The target is a WXG100 family type VII secretion target from Actinomycetes: MAFKGADTEQLRGLASKLNSESSTIKGIVSQLTSAVSSVNWQGPDATRFKEDWNSNHVKALNTVAEALSAAATAANKNASEQDSASG

The starting design is a 69-residue minibinder: DENPSDIAMKIIRKLIKRLRRTVKRILKFLDEIESSIRKILEKNPEMRKYLEKARKQLKDVKKFLDEVI

The site is a long, mostly helical surface, nonpolar at target L14, L18, I28, L32, F49, L61 and L68, with V39 and W41 in a loop. Binder helices 1 and 3 cover most of it. All structures and outcomes here come from computation, and none has been checked by experiment. Each mutant is made from and compared with the baseline, the best binder so far.

## Mutant 1

The replacements are I to Q at position 12 and N to Q at position 44. Binder I12 nestles among target A35, V36, V39 and W41; loop residue N44 hydrogen-bonds to the target's A74 backbone. Predicted binding is greatly reduced. Q44 bonds to target N78, while Q12 retains only W41, suggesting that an amide suits this nonpolar patch poorly.

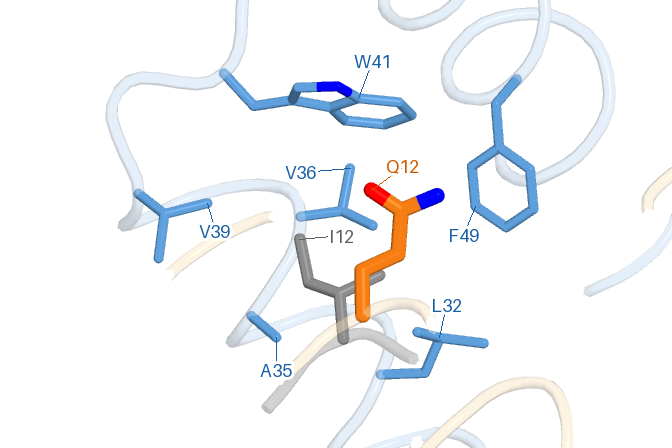
I (gray) to Q (orange) at position 12, with target residues including A35, V36, V39 and W41 in blue. Throughout, dashed lines are the polar contacts of just the one model drawn; a bond that most other predictions lack is treated as absent in the text.

## Mutant 2

T to E at position 22, against target I28, accompanies F to I at position 64, against target F49, D52 and H57. The pair is predicted to destabilize the complex severely. No reliable arrangement emerges, so contacts cannot explain why.

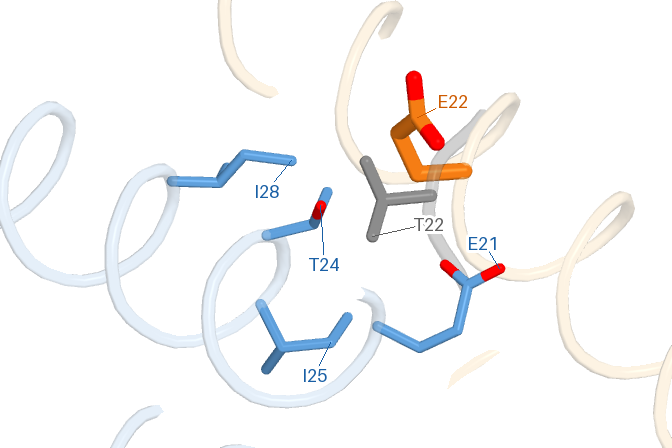
T to E at position 22, near target I25 and I28.

## Mutant 3

Helix 3 takes L to Y at position 51 and K to R at position 53, which touch target A71 and T63, respectively. Predicted binding is sharply reduced. The binder cannot be placed with confidence, leaving the cause open.

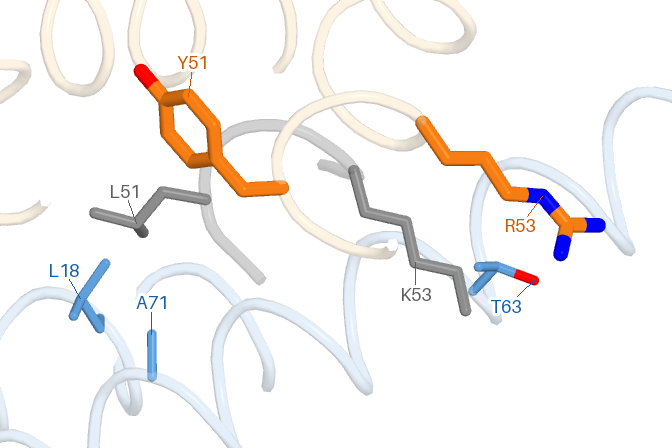
L to Y at position 51 and K to R at position 53, with target L18, T63 and A71.

## Mutant 4

A to L at position 8 and K to Y at position 53 alter residues resting on target V39 and T63. Predicted binding is essentially unchanged, and the baseline stays. Both contacts persist and L8 also reaches target S38, so there appears to be spare room.

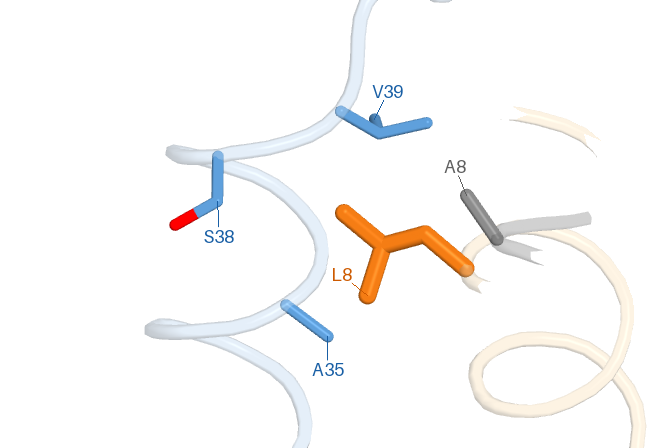
A to L at position 8, beside target S38 and V39.

## Mutant 5

A to S at position 8, on target V39, comes with S to N at position 36, which grazes target Q10. The baseline is kept, as predicted binding hardly shifts. S8 still meets V39 and N36 has no lasting partner; neither position seems demanding.

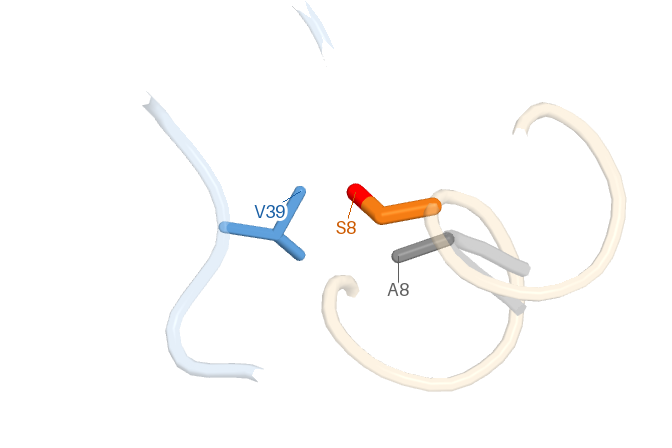
A to S at position 8, beside target V39.

## Mutant 6

Binder L15 lies on target Q31 and L32, and binder V61 on target L61. With L to F at position 15 and V to A at position 61, predicted binding is reduced. F15 adds target A35, but A61 scarcely reaches L61, possibly leaving a nonpolar gap.

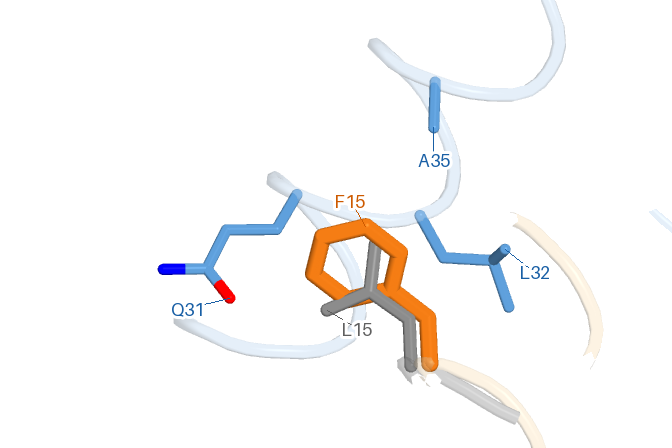
L to F at position 15, with target Q31, L32 and A35.

## Mutant 7

I to N at position 12, in the patch beside target W41, joins Q to I at position 57, over target A60, T63 and V64. Strong destabilization is predicted. I57 preserves its contacts, whereas N12 merely brushes target A35. Lost nonpolar packing at position 12 is again the likely cause.

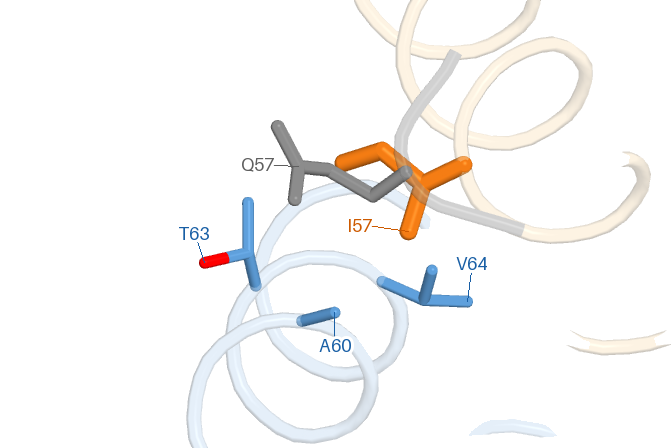
Q to I at position 57, over target A60, T63 and V64.

## Mutant 8

The replacements are F to L at position 29, covering target L14, K17 and L18, and F to L at position 64, covering target F49, D52 and H57. Predicted binding is greatly reduced. L29 loses target L14, and L64 keeps only H57. Leucine probably lacks the breadth of a ring at one or both sites.

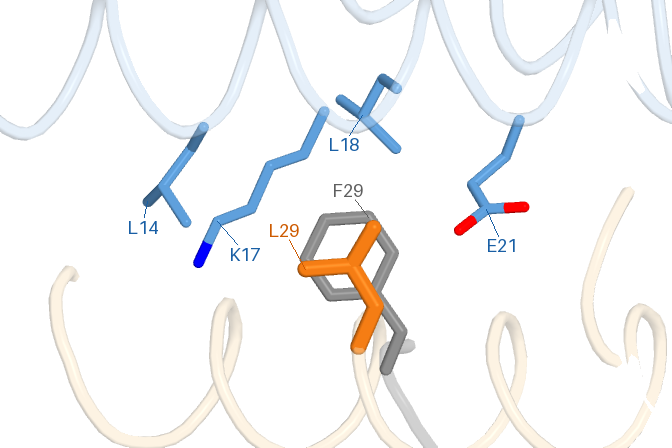
F to L at position 29, facing target L14, K17 and L18.

## Mutant 9

Y to N at position 50, along target A67, A70 and A71, is paired with F to W at position 64, on target F49, D52 and H57. Together they are predicted to stabilize the complex, and both enter the baseline. N50 keeps the alanine contacts. W64 retains the old ring's partners, adds target W53 and hydrogen-bonds to D52. A broad indole with an NH donor plausibly suits this aromatic, acidic patch, although its effect is not isolated.

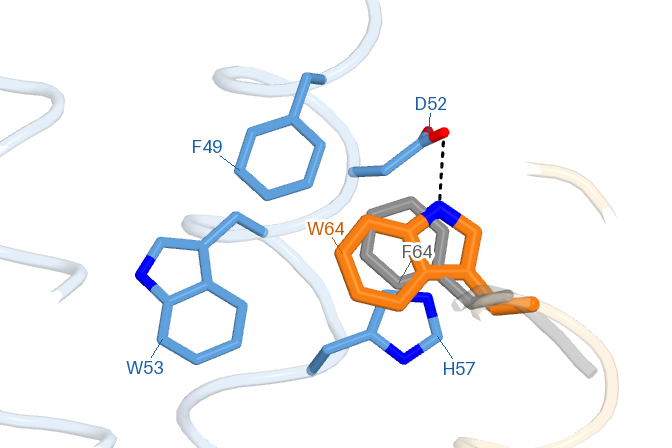
F to W at position 64, among target F49, D52, W53 and H57.

## Mutant 10

Binder R18 leans on target I28 and hydrogen-bonds to Q31, while binder A54 meets target L68. R to K at position 18 with A to L at position 54 leaves predicted binding much reduced. K18 loses the hydrogen bond. L54 adds target A67 as binder N50 loses A67 and A70, which may reflect crowding.

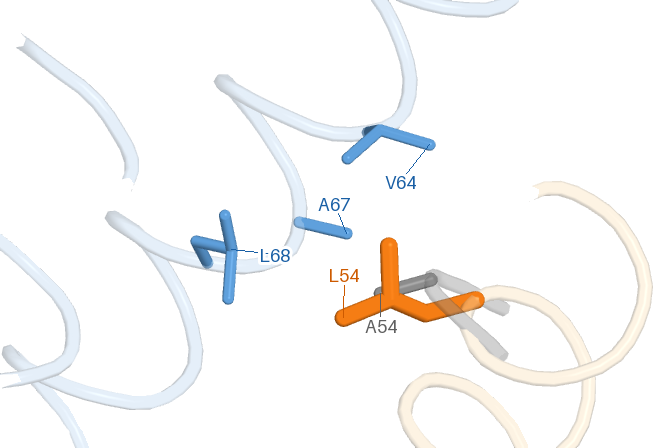
A to L at position 54, near target V64, A67 and L68.

## Mutant 11

Two loop residues change: E to S at position 2, which has no steady partner, and N to D at position 44, bonded to the target's A74 backbone. Predicted binding is improved, and both are carried forward. S2 remains free, while D44 hydrogen-bonds to target N78, which binder I40 now also touches. The carboxylate may help seat the loop, though a contribution from S2 cannot be excluded.

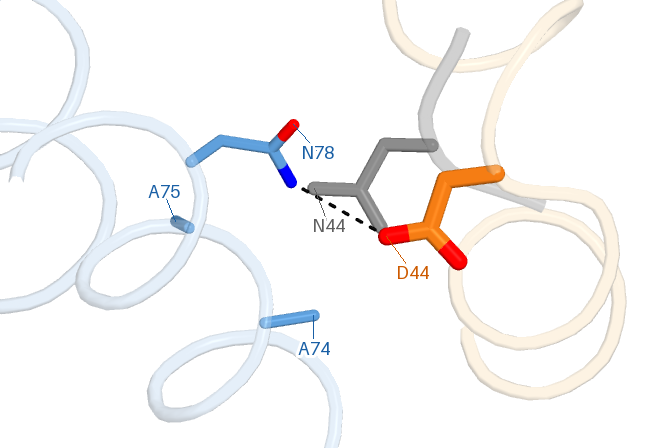
N to D at position 44, with target A74, A75 and N78.

## Mutant 12

E to D at position 46, off the interface, accompanies K to I at position 53, on target T63. Predicted binding is about the same, so neither is kept. D46 stays unengaged and I53 only skims target T63 and A67, suggesting that this contact matters little.

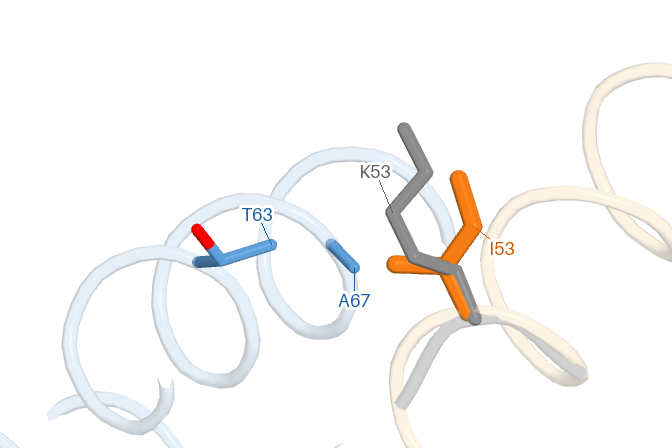
K to I at position 53, near target T63 and A67.

## Mutant 13

F to L at position 29, on target L14, K17 and L18, now comes with I to E at position 40, where helix 2 meets target L11 and N78. This is predicted to destabilize the complex. L29 again loses L14, and E40 makes no stable contact. Either loss of nonpolar cover could be responsible.

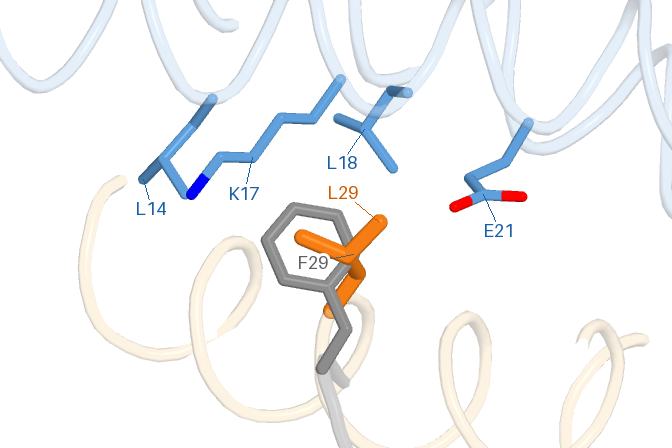
F to L at position 29, with target L14, K17, L18 and E21.

## Mutant 14

Helix 1 receives L to Y at position 15, against target Q31 and L32, and I to V at position 16, against target F49. With predicted binding effectively unchanged, the baseline stands. The contacts survive and Y15 adds target A35. A ring seems tolerated here, which points toward position 61 as the problem in mutant 6.

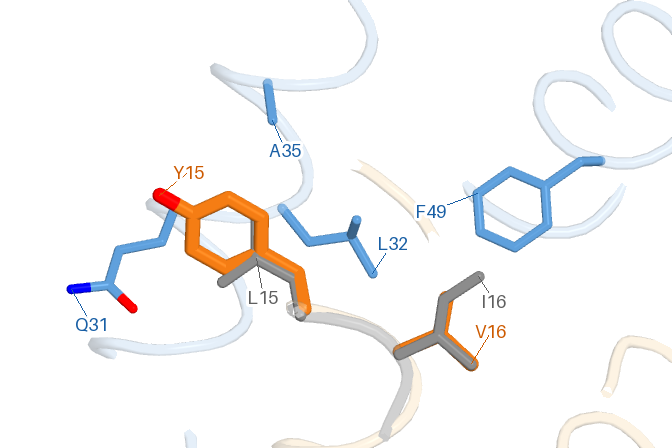
L to Y at position 15 and I to V at position 16, with target Q31, L32, A35 and F49.

## Mutant 15

T to Q at position 22, on target I25 and I28, is combined with F to Q at position 29, on target L14, K17 and L18. A large reduction in predicted binding follows. Q22 trades I25 for target T24, and Q29 only grazes target K17 and E21. Uncovering the target's leucines is probably costly.

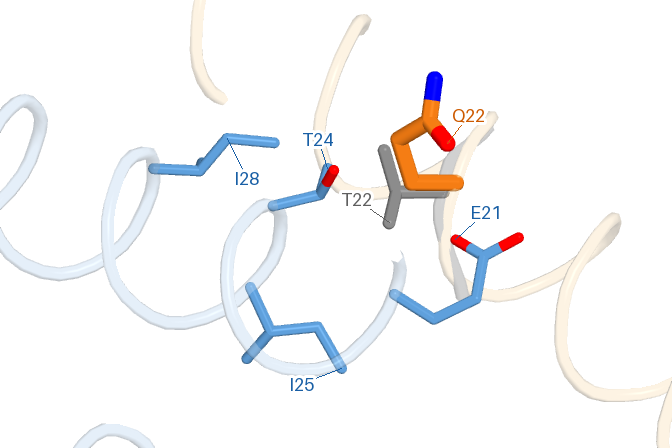
T to Q at position 22, near target T24, I25 and I28.

## Mutant 16

Binder I26 contacts target E21, I25 and L68, and binder I37 contacts target L11 and L14. After I to T at position 26 and I to Y at position 37, predicted binding is roughly unchanged, and neither is adopted. T26 exchanges its packing for a hydrogen bond to E21, and Y37 adds target A6; gains may offset losses.

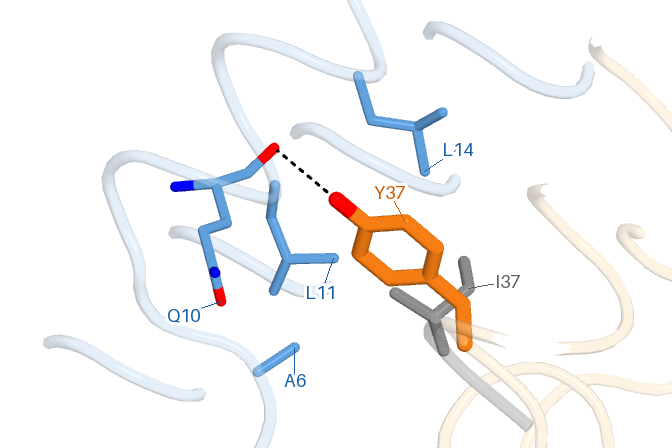
I to Y at position 37, with target A6, L11 and L14.

## Mutant 17

R to L at position 25, salt-bridged to target E21, joins L to F at position 30, in faint contact with target L68. Predicted binding is reduced. L25 finds no steady partner and F30 remains marginal, making the lost charge pair a plausible cause, though binder I37 also loses its packing.

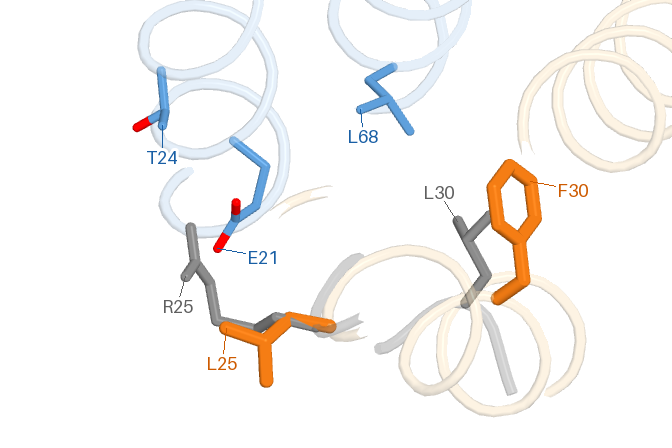
R to L at position 25 and L to F at position 30, with target E21, T24 and L68.

## The resulting design

The best design is mutant 11, which differs from the start by S2, D44, N50 and W64 and has a confidently predicted interface: DSNPSDIAMKIIRKLIKRLRRTVKRILKFLDEIESSIRKILEKDPEMRKNLEKARKQLKDVKKWLDEVI

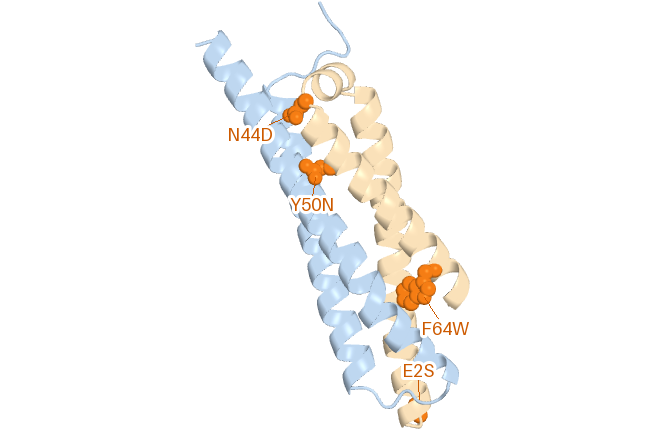
The final complex, with the target pale blue, the binder pale orange and the changed side chains as orange spheres.

The predictions favor a long nonpolar binder face, with I12 beside target W41, F29 over target L14 and L18, I40 on target L11, V61 on target L61, and W64 against target F49 and W53. They also favor polar links along that face: binder R18 to target Q31, R25 to target E21, D44 to target N78 and W64 to target D52. Because replacements come in pairs, these individual roles remain inferences.

Binder positions 8 and 15 appear permissive. The models argue against polar amides at position 12, smaller side chains at 29, 61 or 64, a negative charge at 40, added bulk at 54, and giving up the arginines at 18 and 25.